Mutational analysis of a nanobody designed against general stress protein 13

The target was general stress protein 13 from Bacillales, with the sequence: MSEYKVGDVVTGKVTGIQAYGAFVALDEHTQGLVHISEITHGFVKDIHDFLELEQEVKVRILDIDSEANKISLSIRATEENNHTTSKRNQHAMMEKKIMVSIH

The starting binder was a 116-residue nanobody (VHH): QVQLQESGGGLVQAGGSLRLSCVASGRSISDDYNVWFRQAPGKERKFVAAIEGGETDYAESVKGRFTISRDNAKNTVHLQMNSLKPEDTAVYYCHSFDDKYRDQYWGKGTQVTVSS

Structure prediction before any mutation:
Amino acid sequence: MSEYKVGDVVTGKVTGIQAYGAFVALDEHTQGLVHISEITHGFVKDIHDFLELEQEVKVRILDIDSEANKISLSIRATEENNHTTSKRNQHAMMEKKIMVSIH
Amino acid sequence: QVQLQESGGGLVQAGGSLRLSCVASGRSISDDYNVWFRQAPGKERKFVAAIEGGETDYAESVKGRFTISRDNAKNTVHLQMNSLKPEDTAVYYCHSFDDKYRDQYWGKGTQVTVSS
Repeated sequence: MSEYKVGDVVTGKVTGIQAYGAFVALDEHTQGLVHISEITHGFVKDIHDFLELEQEVKVRILDIDSEANKISLSIRATEENNHTTSKRNQHAMMEKKIMVSIH
Repeated sequence: QVQLQESGGGLVQAGGSLRLSCVASGRSISDDYNVWFRQAPGKERKFVAAIEGGETDYAESVKGRFTISRDNAKNTVHLQMNSLKPEDTAVYYCHSFDDKYRDQYWGKGTQVTVSS
């Protein structure tokens, strides 16, 4: 298995969808969760508007808890302006546009 | 131990109102991504409303009728439900997502039944 690190950006495949988030396989043995708060910078009212089973998605690893076997992932953190911490309104509009094009 | 406890559900006539509360204990939820979901019998759990910071959003089917709010001093999230319809009948679940530790918390749900 590769050693994944927080901050890594990898391509994974959606293997499960729930109202609260999506399970994404990073490889044959490694899976993480993208919570609905990490799909886009806006609210996710219906996850099926954004994701479907077997979809390939680019994700950033936010946290790895080896004892709990949990990996937290983010789609929105793979957008070009995701390194800013600003809550400016123009970012929300640009992030929606960028999110659509990344898929 | 972190717990979310919903209250305020019950039986109400169509057109009526209910106010749901979700009291958190064991940690503060003021910085969390808080969501109400609902699940009707035999259906998938569905998004109802969310609040994060000062921003809110709603499922289209409840917009204008439901209001989510948070009282940080009481560590409580509310869902004010007005103009209730039979299709609002469901178990309502409080959900809190901890952005700092990436943990999810769920209440056990509260039943809302709207009679015609």

Residues were numbered sequentially along each chain, without an antibody numbering scheme. All structures and outcomes below were computational predictions, and none was measured in a laboratory.

The site combined strands and loops of the target. In the starting model, binder Y33 in CDR1 and H95, F97 and Q104 in CDR3 surrounded target H35, a strand residue. CDR2 covered target F43, on a loop, while framework residues met target A19, Y20 and K45. Salt bridges joined binder D57, R102 and D103 to target K45, E38 and K70, respectively. This design served as the first running best.

1. The predicted outcome of E55W + R102T was a strongly destabilized complex. Binder E55 in CDR2 had rested against target F43, while R102 in CDR3 had paired with target E38 and touched S72. The mutant could not be placed reliably on the target. Threonine, short and neutral, could not have kept the salt bridge, although the bulky tryptophan may also have contributed.

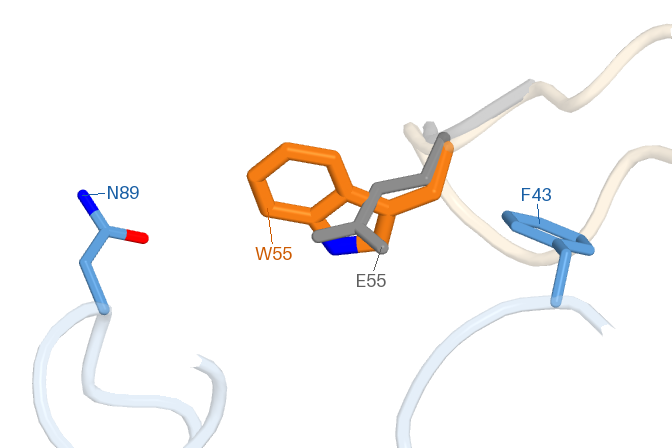
E55W overlaid on the earlier pose near target F43 and N89, with the old side chain gray, the new one orange and target residues blue. Here and below, any dashes link polar atoms that lie close in one sampled model; a bond that most other predictions lack is treated as absent in the text.

2. Following F97W + R102S, predicted binding was greatly reduced. Binder F97 in CDR3 had lain against target H35. The mutations enlarged this ring and again removed the charge facing target E38, and no dependable binding mode emerged. Loss of the arginine was a recurring suspect, but it had not been tested alone.

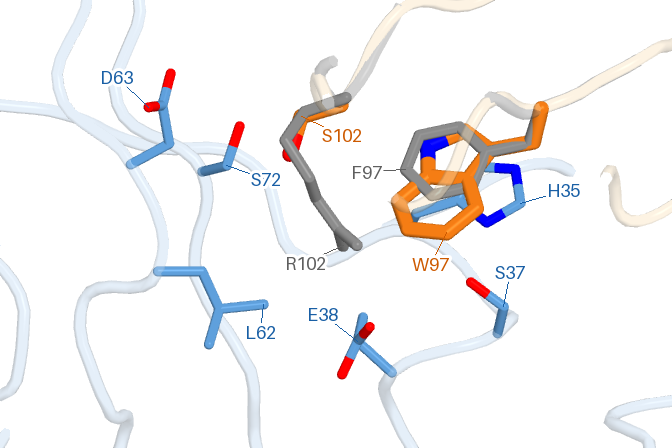
F97W + R102S on the earlier pose, with target H35, E38 and S72.

3. With A50F + F97L, the binder was expected to bind far less strongly. The small binder A50 in CDR2 had contacted target F43, perhaps leaving no room for a phenyl ring, while leucine removed the aromatic face presented to target H35. The mutant's placement was too uncertain to separate these explanations.

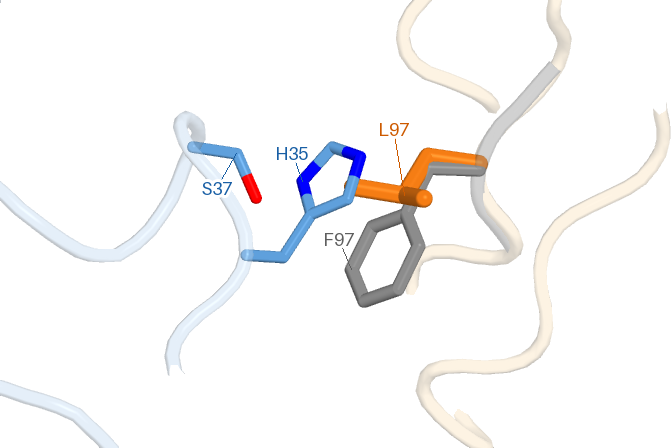
F97L on the earlier pose, beside target H35 and S37.

4. When introduced into the binder, Y33A + F97S severely impaired modelled binding. Binder Y33 had spanned target H35, I36, S37 and F43, and F97 had shared the contact with H35. Replacing both rings with small side chains probably stripped away much of the packing surface, and no convincing complex was obtained.

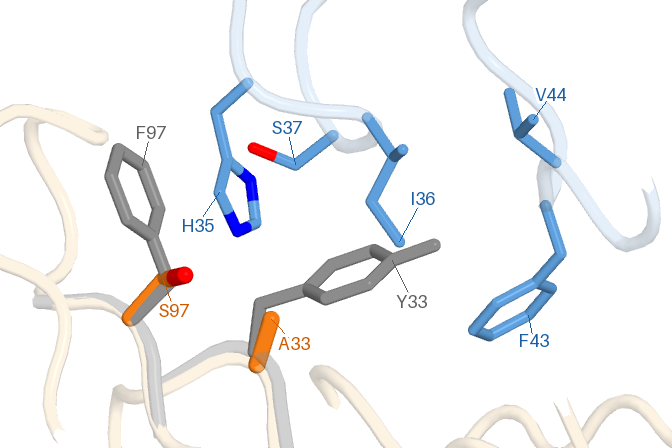
Y33A + F97S on the earlier pose, with target H35, I36, S37 and F43.

5. Put simply, D57Y was predicted to make the binder stick much less tightly. Binder D57 in CDR2 had touched target F43 and formed a salt bridge with K45. This mutation alone left the binding mode unresolved, suggesting that the position needed its negative charge, could not house a large ring, or both.

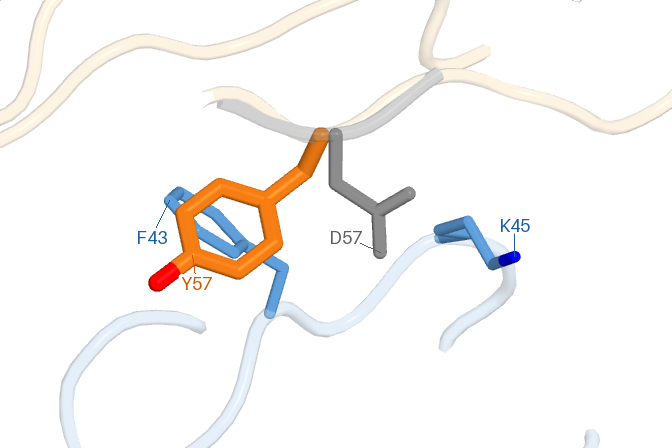
D57Y on the earlier pose, near target F43 and K45.

6. The computed outcome of F97T + D99L was a far less stable complex. Binder D99 in CDR3 had sat near the like-charged target E38, so leucine could in principle have relieved a repulsion. Threonine, however, removed the ring against target H35. The mutant had no trustworthy placement, and any electrostatic benefit was apparently outweighed.

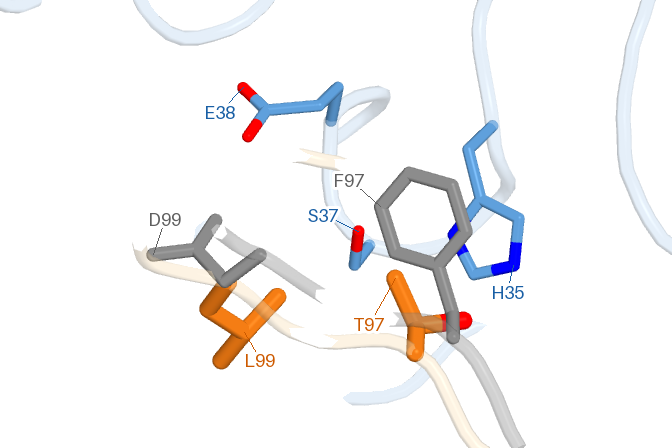
F97T + D99L with target H35, S37 and E38.

7. Following E52D, predicted binding was enhanced. Binder residue 52 in CDR2 lay against target F43 both before and after, so the contacts did not explain the gain. Aspartate kept the charge on a side chain shorter by one methylene, which may have fitted more easily beside the ring. This mutant became the running best.

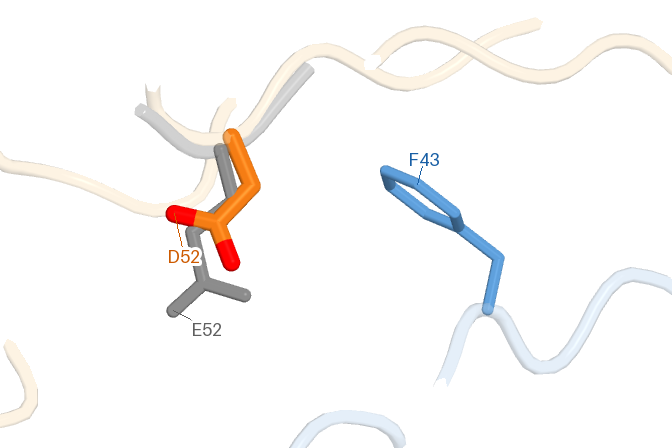
E52D beside target F43.

8. With Y33Q + E55M, the running best was expected to bind much less strongly. Binder Y33 had covered the target from H35 to S37 and, like E55, had touched F43. No reliable arrangement was found afterwards. Flexible glutamine was plausibly a poor substitute for a flat ring, though the methionine's share remained unknown.

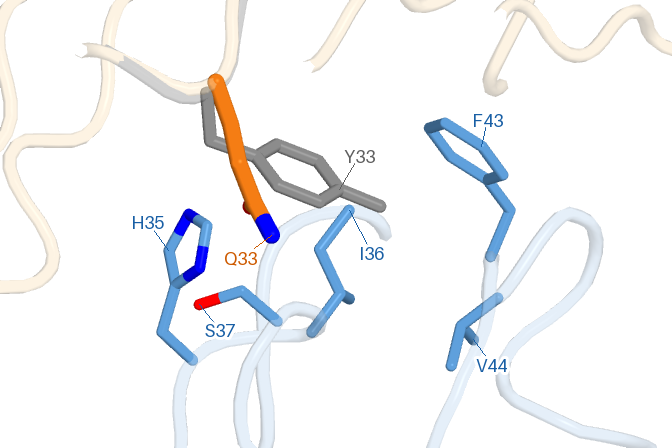
Y33Q on the earlier pose, with target H35, I36, S37 and F43.

9. When introduced together, Y33S + D57W greatly impaired predicted binding. Serine removed the binder ring that linked target H35 and F43, and tryptophan replaced the acidic partner of target K45. The binder's orientation became uncertain. The result echoed mutants 4 and 5, and either mutation might have sufficed.

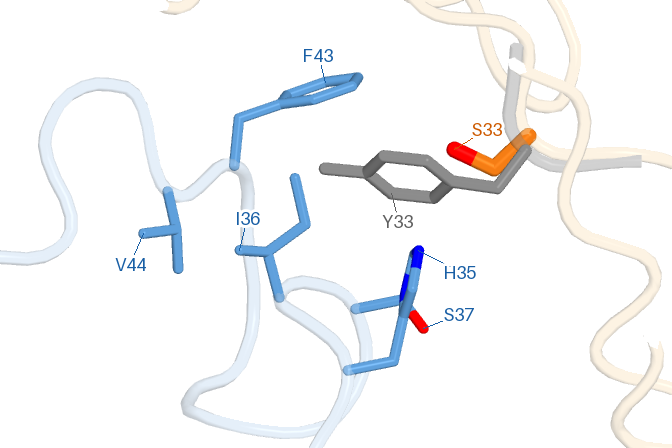
Y33S on the earlier pose, near target H35, I36, S37 and F43.

10. In short, D52E + Q104M was predicted to make the binder stick far less tightly. The first mutation restored the less favored glutamate beside target F43, and the second replaced a CDR3 glutamine that had contacted target Y20 and H35. The reversion probably contributed, but without a dependable structure or a single mutant, the methionine could not be judged.

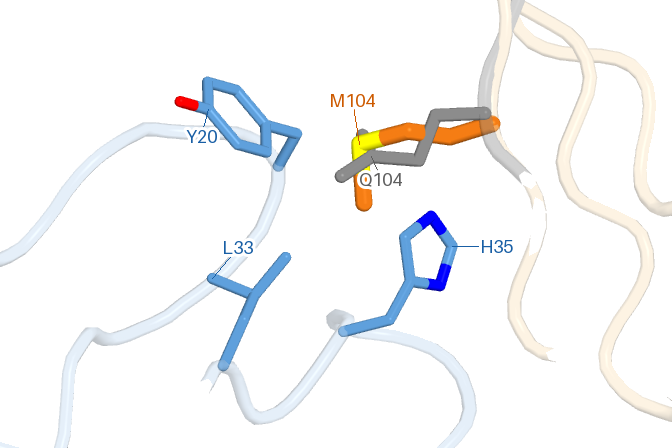
Q104M on the earlier pose, with target Y20, L33 and H35.

11. The predicted outcome of Y33F + E55W was severe destabilization of the complex. Phenylalanine kept the ring that had faced target H35, I36, S37 and F43, yet no binding mode was well defined. The tyrosine hydroxyl may have mattered, but tryptophan beside target F43, also present in mutant 1, was an equally possible cause.

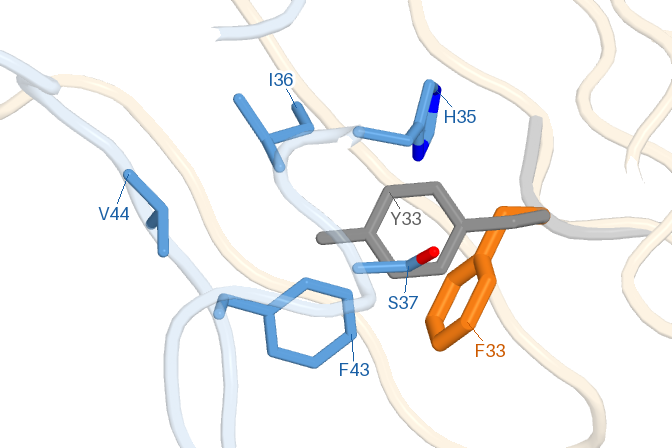
Y33F on the earlier pose, beside target H35, I36, S37 and F43.

12. Following Y58R + F97Y, modelled binding was enhanced. Binder residue 58 in CDR2 only grazed target K45 in either form, whereas Y97 kept the contact with target H35 and extended to S37 and E38. Elsewhere, binder F47 gained packing with target I36 and binder H95 with target H35, while binder Q104 lost target Y20. A ring tipped with a hydroxyl seemed suited to this polar patch, although the two mutations were not separated. Both joined E52D in the running best.

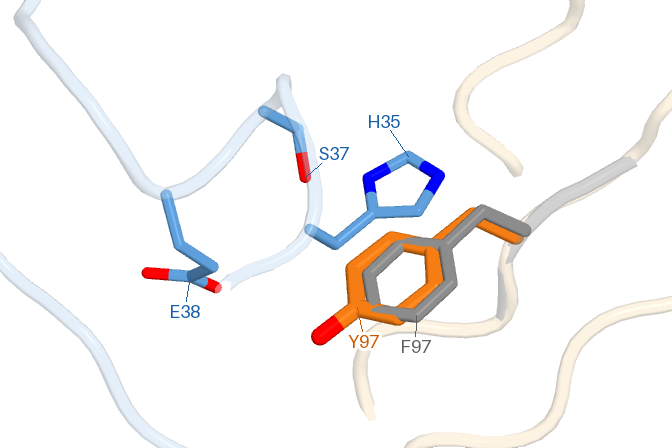
F97Y with target H35, S37 and E38.

13. With Y101T + Q104M, the binder was expected to bind more strongly. Binder Q104 had by now contacted only target H35, whereas M104 reached Y20, L33 and H35, a largely nonpolar surface suited to a flexible thioether. Also in CDR3, Y101 had made no consistent contact, and T101 just brushed target D63, with which binder R102 lost contact. Q104M had also appeared in mutant 10, so its value may have been masked there or may have depended on the other mutations. Both mutations were carried forward in the running best.

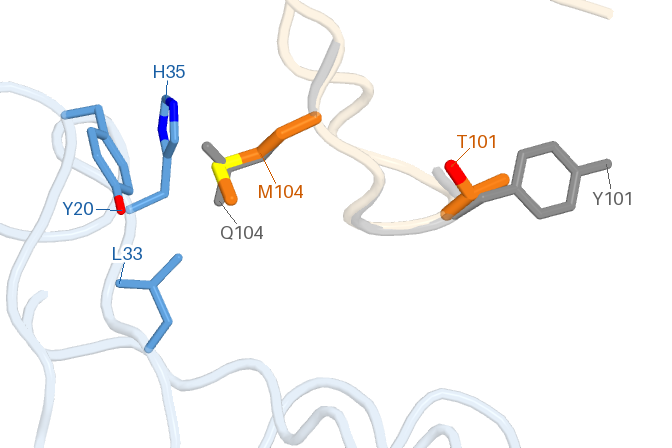
Y101T + Q104M with target Y20, L33 and H35, the old binder overlaid on the new pose.

14. When introduced into the running best, E55P + Y97Q sharply impaired computed binding. Binder Y97 had contacted target H35, S37 and E38, and by this stage also formed a hydrogen bond to E38. Glutamine removed its ring, while proline may have distorted CDR2 beside target F43. No credible placement remained to distinguish these effects.

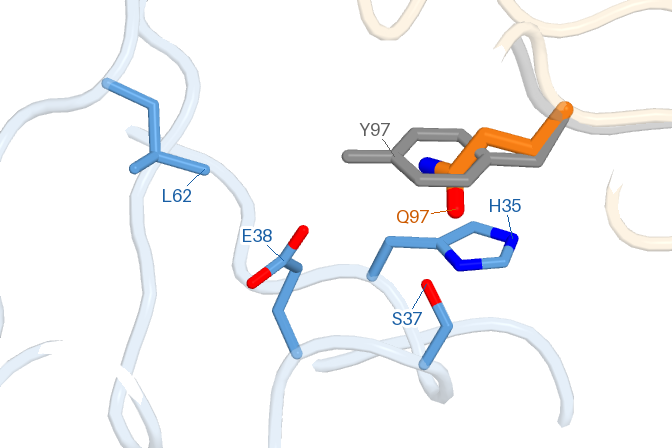
Y97Q on the earlier pose, with target H35, S37 and E38.

15. Put simply, H95S + Y97F was predicted to loosen binding greatly. Binder H95 had lain against target H35 and formed a hydrogen bond with it, as Y97 had with target E38. Phenylalanine lacked the hydroxyl and serine was probably too short, so both bonds may have been lost, although the mutant's geometry was too uncertain to show this.

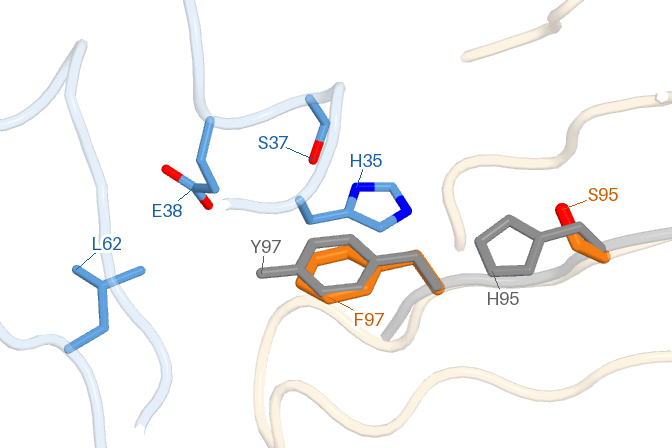
H95S + Y97F on the earlier pose, near target H35, S37 and E38.

16. The modelled outcome of Y33L was a much less stable complex. Binder Y33 had contacted target H35, S37 and F43, but leucine retained only F43. Binder D57 regained its salt bridge with target K45, which the running best lacked, without making up the loss. This single mutation suggested that hydrophobicity was insufficient here, and that tyrosine's reach across the site mattered.

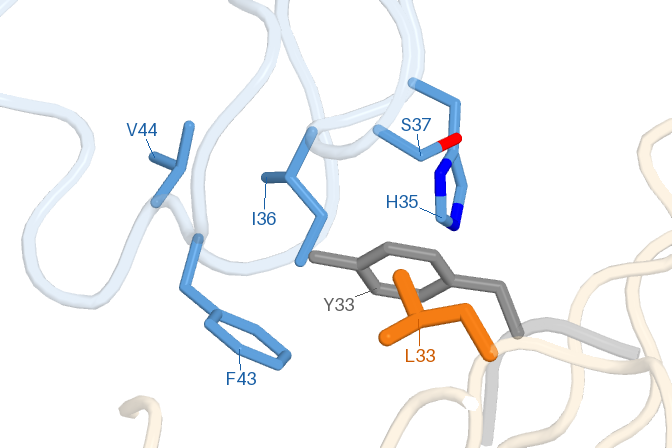
Y33L with target H35, I36, S37 and F43.

17. Following E55D + D57N, predicted binding was greatly reduced. Both binder residues still touched target F43, and N57 still met target K45, but the binder shifted and its Y97 lost contact with target S37. Shortening one acid and neutralizing the other thus appeared to disturb how CDR2 seated the whole domain, though neither could be blamed alone.

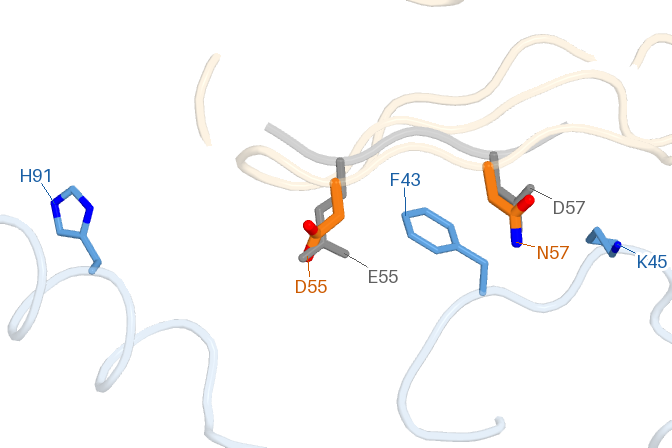
E55D + D57N near target F43, K45 and H91.

18. With D57W + Y97F, the binder was expected to bind far less strongly. Tryptophan replaced the compact aspartate against target F43 and K45, and phenylalanine removed the hydroxyl bonded to target E38. No reliable complex emerged. Since F97 had been compatible with a defined interface earlier, whereas D57Y had not, the ring at binder position 57 was the likelier main cause.

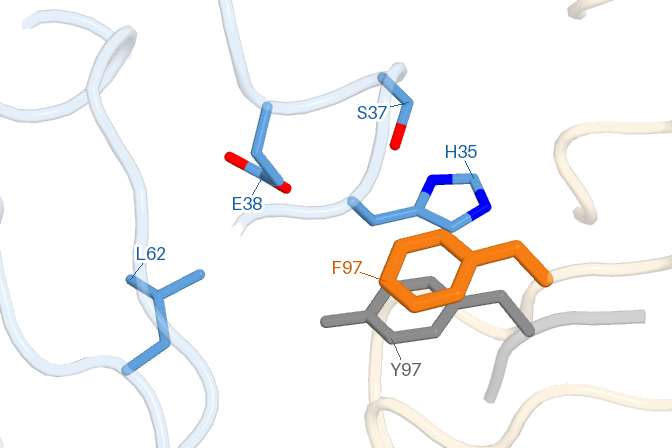
Y97F with target H35, S37, E38 and L62.

The best design overall was mutant 13, which carried E52D + Y58R + F97Y + Y101T + Q104M. Its interface was modelled with confidence, and it was predicted to bind far better than the starting nanobody.

Its sequence was: QVQLQESGGGLVQAGGSLRLSCVASGRSISDDYNVWFRQAPGKERKFVAAIDGGETDRAESVKGRFTISRDNAKNTVHLQMNSLKPEDTAVYYCHSYDDKTRDMYWGKGTQVTVSS

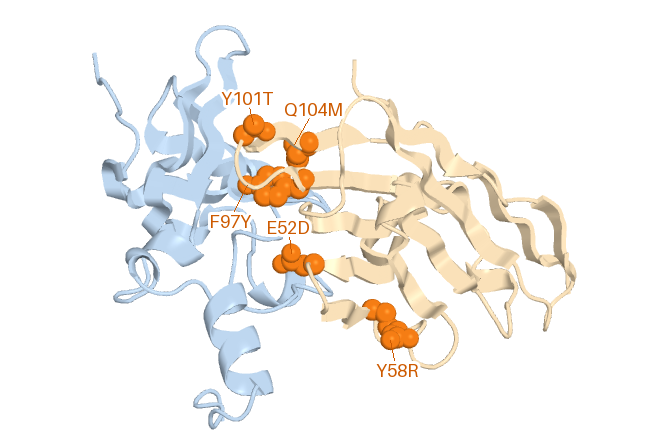
The final complex, with the target pale blue, the binder pale orange and side chains differing from the start as orange spheres.

Taken together, the predictions favored a binder that enclosed target H35 and reached the residues around it. Tyrosine at binder position 33 linked that histidine to target S37 and F43, and tyrosine at 97 combined ring packing with a hydrogen bond to target E38. Binder H95 supplied a hydrogen bond to the histidine itself, and methionine at 104 extended the packing to target Y20 and L33. Of these four positions, only 33 was tested by a single mutation.

Around target F43, the predictions favored small or acidic binder residues: alanine at 50, aspartate at 52 and 57, and glutamate at 55. The best design also paired binder R102, D103 and E60 with target E38, K70 and K45, respectively, and placed the framework rings F37 and W106 against target Y20, although only R102 among these was ever varied.

The clearest changes to avoid were leucine at binder position 33 and tyrosine at 57, each of which greatly weakened predicted binding alone. Paired mutations argued more tentatively against other replacements of Y33 or D57, bulky residues at 50 or 55, a nonaromatic residue at 97, and the loss of H95 or R102.